# Side-chain substitutions in a minibinder against very short patch repair endonuclease

The target, a bacterial very short patch repair endonuclease: MIDVLTPAQRSENMRRIRGKDTKPEMIVRRGLHRRGFRFRLHVASLSGKPDLVFPRYRAVIQVSGCFWHGHDCPMCRMPSTRPDFWAKKIAGNRDRDRRTEDALGAAGWRLLVVWECSLKGPARIATDQMLDRCADFIRGGAERDKIAGNW

The starting binder, 94 residues long: NEEEDYDRVIKRIIELLEKAVELAEKILSGKQSKKETKKLIKELKKVVKALIELLEEFGFLTKEEGKELFKVDSKKEIREMKEMGKFFIKYLRQ

The site centered on the target's Phe67, Trp68, Phe85 and Trp86, an aromatic patch bordered by the positively charged Arg82 and Lys89. Binder helices 3 and 4 covered it with nonpolar side chains and flanking glutamates, while helix 1 reached target Thr22, Arg29 and Arg30. All structures and binding outcomes here are computed predictions, with no affinity measurements behind them.

## Design 1: Lys19 to Gly, Glu65 to Arg

Changing binder Lys19 to Gly and Glu65 to Arg was predicted to be very harmful relative to the start, and no reliable pose emerged. Glu65 had rested against target Phe85 and formed a salt bridge with Lys89, which arginine would probably repel. Lys19 had no persistent target contact, but glycine could have destabilized helix 1.

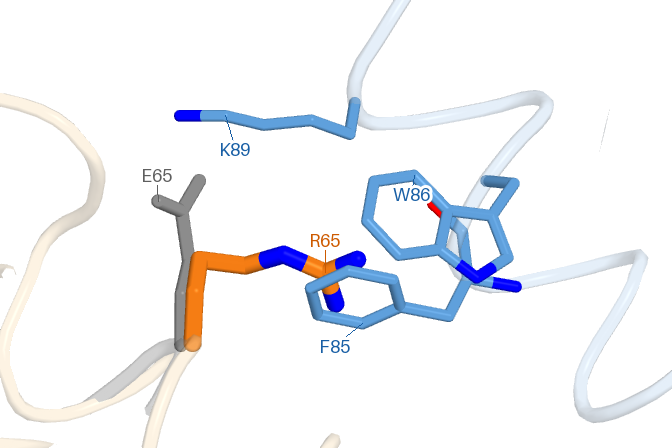
Glu65 to Arg laid onto the earlier pose, with the old side chain gray, the new one orange and target Phe85, Trp86 and Lys89 blue. In every panel, a dashed line is a polar contact in that particular model; the text follows the consensus of the predictions, so the two can differ.

## Design 2: Tyr6 to Gln, Leu61 to Thr, Phe88 to His

Tyr6 to Gln, Leu61 to Thr and Phe88 to His were together expected to hurt badly, leaving the binder's placement uncertain. Phe88 had nestled against target Phe67, Pro79 and Trp86, a greasy surface probably ill suited to polar histidine. Tyr6 had touched target Thr22, and Leu61 had grazed Phe85 and Lys89, so the blame could be shared.

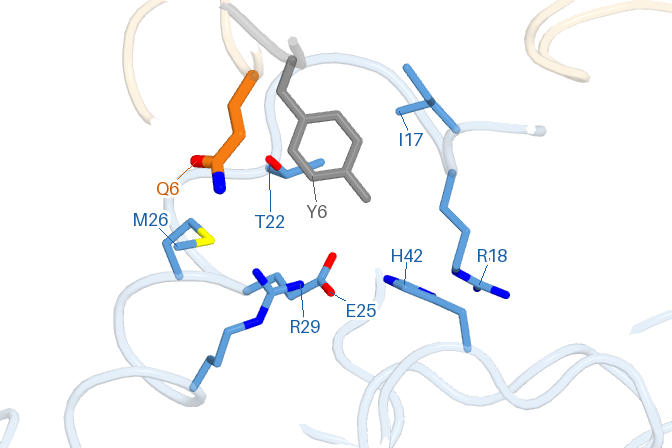
Tyr6 to Gln laid onto the earlier pose, near target Thr22, Met26 and Arg29.

## Design 3: Phe58 to Val, Leu92 to Ala

Phe58 to Val with Leu92 to Ala was predicted to be neutral, and the starting design was retained. Neither residue at position 58 engaged the target, and Leu92 had only brushed target Lys20 and Asp21, so there was apparently little to lose.

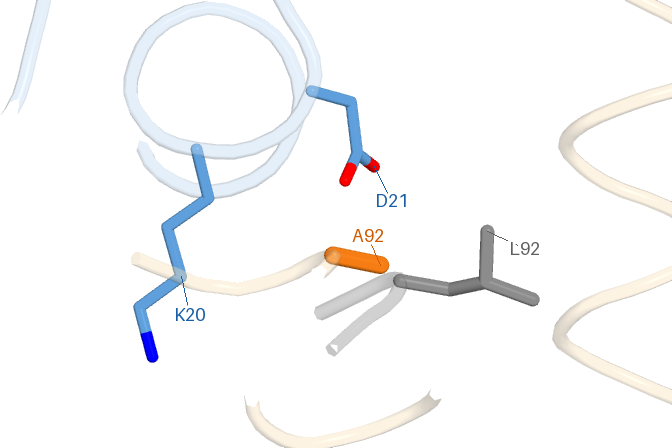
Leu92 to Ala beside target Lys20 and Asp21.

## Design 4: Tyr6 to Phe, Leu69 to Lys, Tyr91 to Glu

Combining Tyr6 to Phe, Leu69 to Lys and Tyr91 to Glu was predicted to impair binding severely and gave no dependable pose. Leu69 had lain against target Phe85 and Trp86, and Tyr91 against Phe67. Burying charges on those rings seemed a likelier cause than removing the Tyr6 hydroxyl.

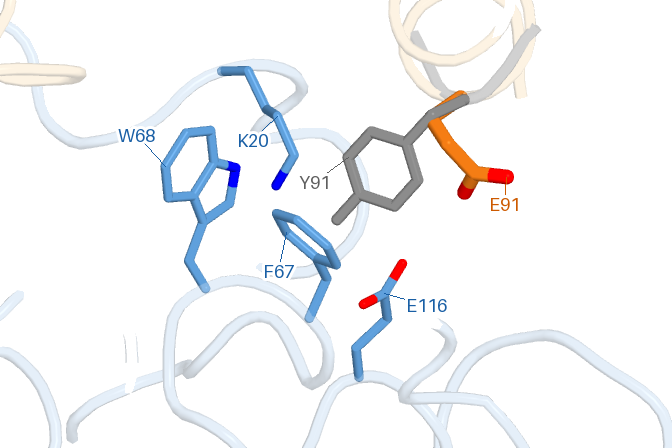
Tyr91 to Glu laid onto the earlier pose, near target Phe67, Trp68 and Glu116.

## Design 5: Asp7 to Glu, Leu55 to Phe, Arg93 to Leu

Asp7 to Glu, Leu55 to Phe and Arg93 to Leu were predicted to be beneficial, giving the best design so far, and all were carried forward. None of the old residues had steadily engaged the target. In a shifted pose, Phe55 met target Trp68, Leu93 settled against Asn13 and Ile17, and Glu7 skimmed Ile17, Arg18 and Asp21. The added nonpolar contact plausibly outweighed losing the backbone hydrogen bond from binder Gln94 to target Lys120, though no substitution was tested alone.

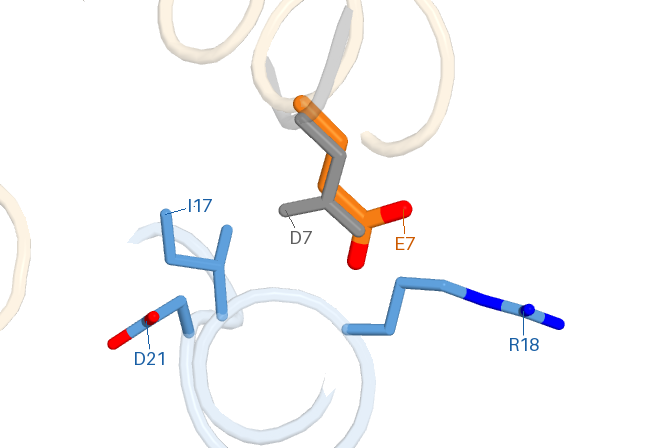
Asp7 to Glu near target Ile17, Arg18 and Asp21, with the old binder laid onto the new pose.

## Design 6: Glu18 to Arg, Glu65 to Leu

Against design 5, Glu18 to Arg with Glu65 to Leu was predicted to be strongly deleterious. Salt bridges from Glu18 to target Arg10 and from Glu65 to target Lys89 disappeared, and the pose moved. Leu65 still touched target Phe85, suggesting that packing could not make up for the lost charge pairing.

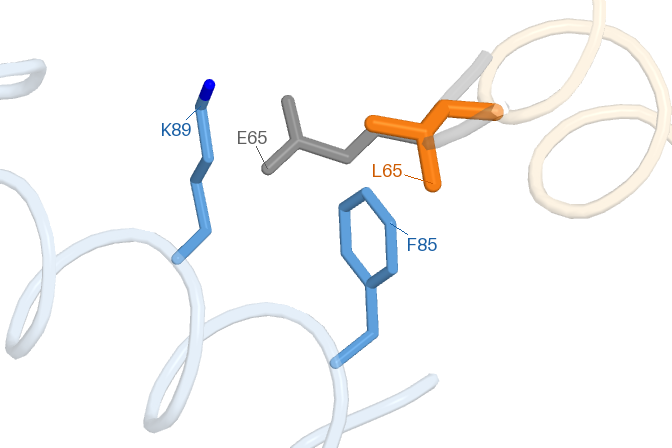
Glu65 to Leu beside target Phe85 and Lys89.

## Design 7: Tyr6 to His, Leu69 to Asn, Glu80 to Met

Tyr6 to His, Leu69 to Asn and Glu80 to Met were expected to hurt greatly. His6 preserved the contact that Tyr6 now made with target Lys23. Asn69, however, no longer reached target Trp86, and uncharged Met80 gave up the salt bridge to Arg82. Binder Phe55 also left target Trp68, so the damage may have spread across the aromatic patch.

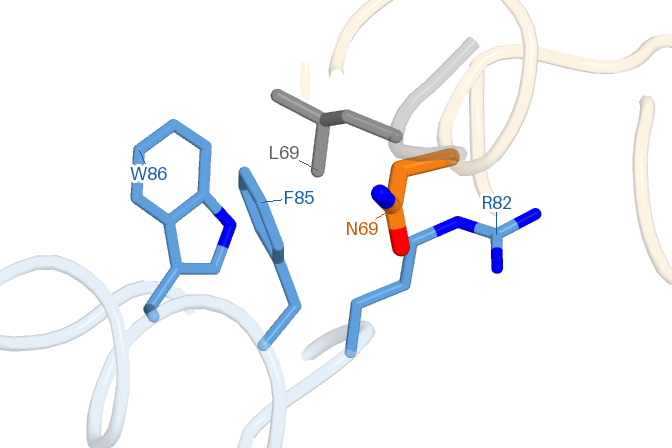
Leu69 to Asn beside target Arg82, Phe85 and Trp86.

## Design 8: Val47 to Ile, Lys82 to Arg, Glu83 to Asp

Val47 to Ile, Lys82 to Arg and Glu83 to Asp were predicted to be harmless but were not adopted. Binder positions 47 and 82 stayed off the interface. The shorter Asp83 loosened contact with target Thr81 but no longer crowded the like-charged Asp3, effects that may have canceled.

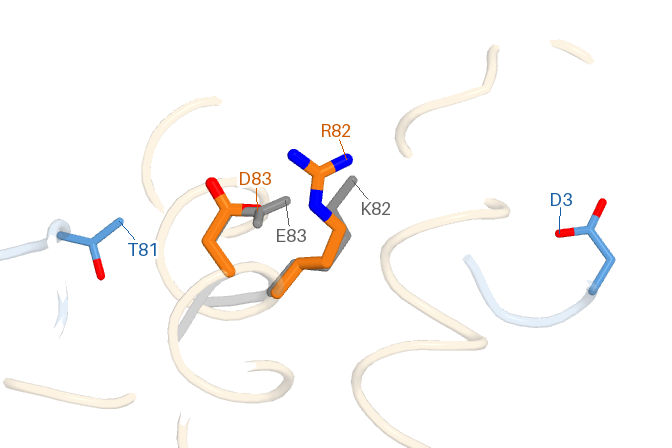
Glu83 to Asp and Lys82 to Arg, with target Asp3 and Thr81.

## Design 9: Lys11 to Thr, Lys71 to Gln

Lys11 to Thr plus Lys71 to Gln was expected neither to help nor to hurt, so design 5 stood. Thr11 surrendered most of the contact with target Met14 but removed a positive charge beside Arg18, perhaps an even trade. Gln71 kept the hydrogen bond to target Arg82, which ran through the backbone.

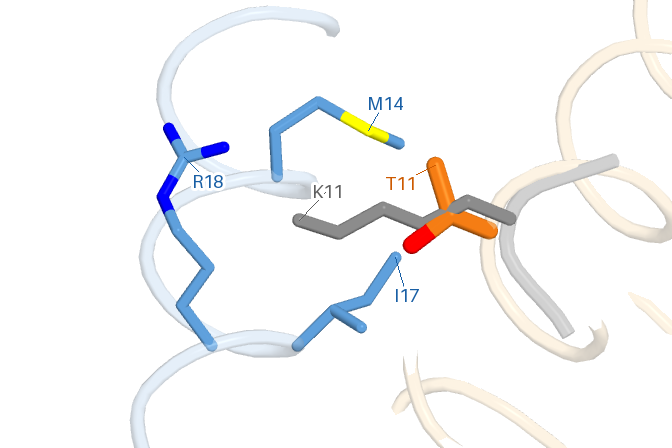
Lys11 to Thr near target Met14, Ile17 and Arg18.

## Design 10: Leu61 to Ala, Glu80 to Gly

Leu61 to Ala and Glu80 to Gly were predicted to impair binding. From its loop, Leu61 had contacted target Trp68, Phe85 and Lys89, whereas alanine scarcely reached Lys89. Gly80 made a backbone hydrogen bond to target Thr81 but could not pair with Arg82. Either truncation could have been responsible.

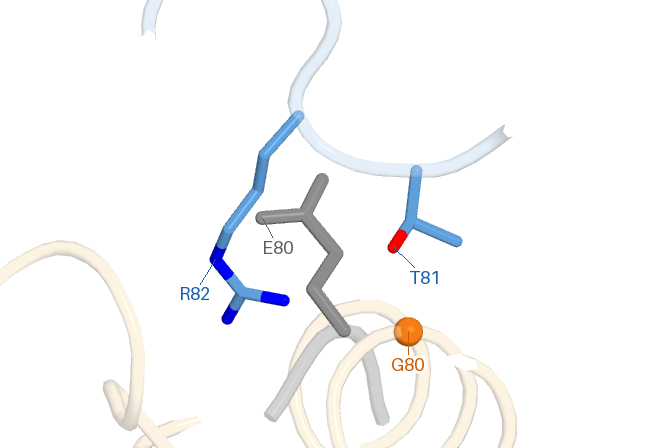
Glu80 to Gly beside target Thr81 and Arg82.

## Design 11: Leu69 to His, Lys86 to Asn

Substituting Leu69 to His and Lys86 to Asn was predicted to be harmful. Like asparagine earlier, His69 held on to target Arg82 and Phe85 but lost Trp86, and binder Phe55 and Leu61 came away from target Trp68. This again suggested a need for a nonpolar residue at position 69, although Asn86 also had less contact with target Asp3.

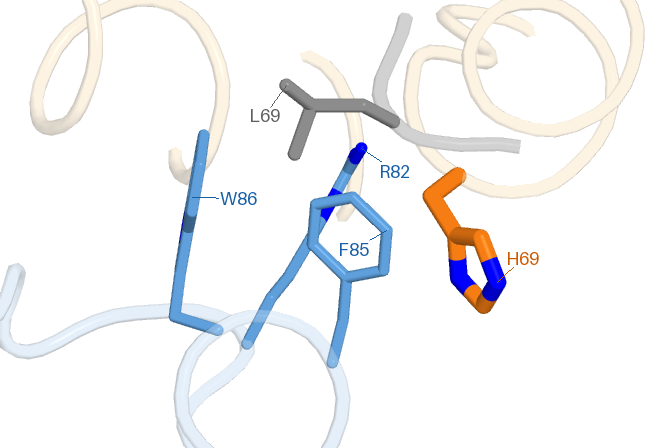
Leu69 to His beside target Arg82, Phe85 and Trp86.

## Design 12: Glu7 to Ala, Met84 to Arg

Glu7 to Ala with Met84 to Arg was predicted to be deleterious. Position 7 made only glancing contacts either way. Met84 had leaned on target Trp86, whereas arginine hydrogen-bonded to Thr81. Binder Leu69 and Glu80 also lost their polar links to target Arg82, possibly disturbed by the new positive charge.

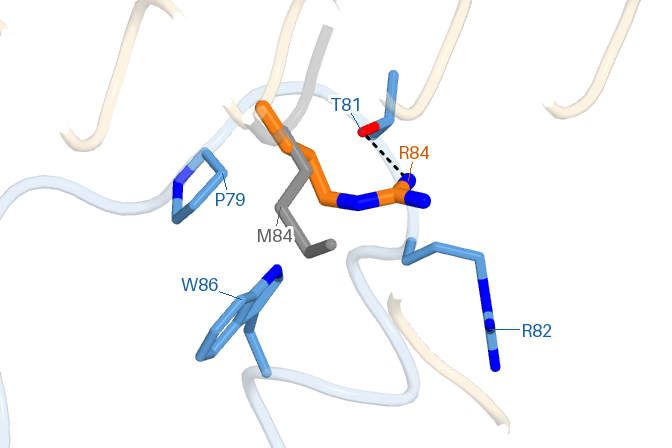
Met84 to Arg among target Pro79, Thr81, Arg82 and Trp86.

## Design 13: Ile52 to Ala, Leu92 to Phe

Ile52 to Ala and Leu92 to Phe were predicted to improve binding over design 5, and both were carried forward in the best design so far. Neither position had a lasting target contact before or after, so direct contacts did not explain the gain. Binder Ile14 newly met target Ile17, but it had also done so in several discarded designs.

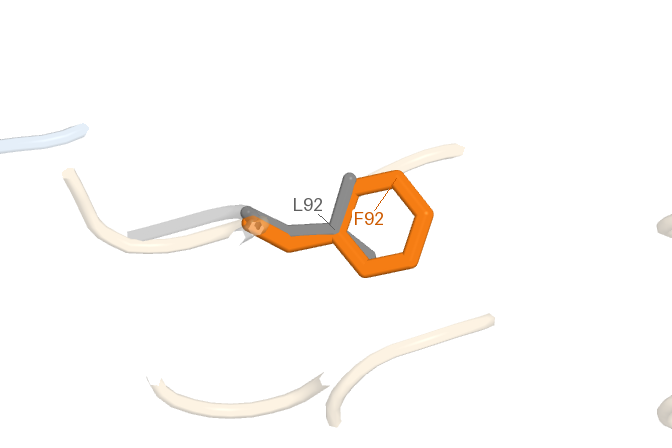
Leu92 to Phe, with no target residue near enough to be drawn.

## Design 14: Glu2 to Asp, Thr37 to Ile, Phe88 to Leu

Compared with design 13, Glu2 to Asp, Thr37 to Ile and Phe88 to Leu were expected to hurt. Asp2 kept the salt bridge to target Arg29 but lost that to Lys23. Phe88 had fitted against target Phe67, Trp68 and Trp86, while leucine merely grazed Trp86. Lost reach at either position could explain the result, and position 37 remained outside the interface.

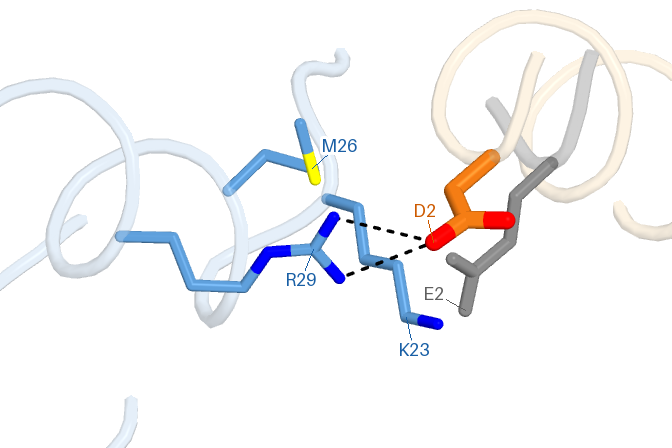
Glu2 to Asp near target Lys23, Met26 and Arg29.

## Design 15: Val21 to Ile, Glu25 to Asp, Phe60 to Leu

Val21 to Ile, Glu25 to Asp and Phe60 to Leu were predicted to be neutral and were not kept. Leu60 preserved both the packing against target Trp68 and the backbone hydrogen bond to Lys89. Ile21 lost a marginal contact with target Asp3, and Asp25 moved from Asp3 to Ile2 and Val4, apparently at little net cost.

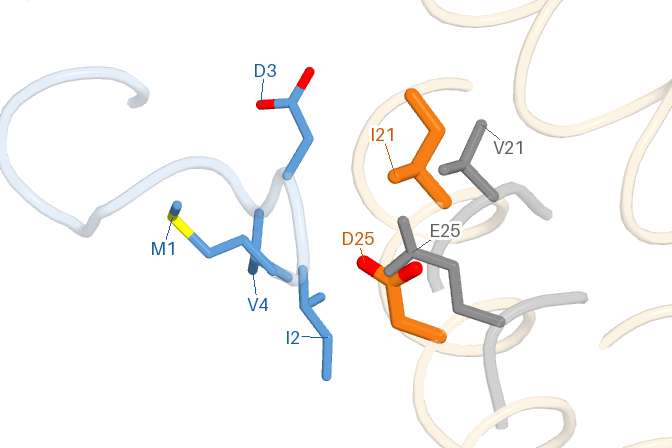
Glu25 to Asp and Val21 to Ile near target Ile2, Asp3 and Val4.

## The final design

Design 13 was the best overall, predicted to bind far better than the start. It carried Asp7 to Glu, Ile52 to Ala, Leu55 to Phe, Leu92 to Phe and Arg93 to Leu.

Its sequence: NEEEDYERVIKRIIELLEKAVELAEKILSGKQSKKETKKLIKELKKVVKALAELFEEFGFLTKEEGKELFKVDSKKEIREMKEMGKFFIKYFLQ

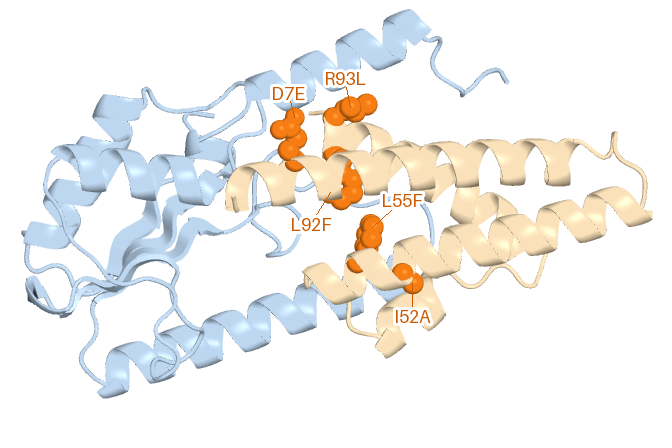
The final complex, with the target pale blue, the binder pale orange and side chains that differ from the start as orange spheres.

## What this target wants from a binder

Because substitutions came in groups, each position's preference is an inference. The predictions favored nonpolar cover for the target's aromatic patch: binder Leu61 and Leu69 on Phe85, Leu69 and Met84 on Trp86, and the rings of Phe88, Tyr91 and the unvaried Phe87 around Phe67. Binder Phe55 and Leu93, which arrived together, extended that cover at target Trp68 and Ile17, while position 60 accepted phenylalanine or leucine. Ala52 with Phe92 was favored for unclear reasons.

Around the patch, the predictions favored glutamates facing basic target residues: Glu65 to Lys89, Glu80 to Arg82, Glu18 to Arg10, and Glu2 to Lys23 and Arg29. They disfavored designs that removed those salt bridges, shrank binder Leu61 or Phe88, or replaced the nonpolar cover with polar or charged side chains.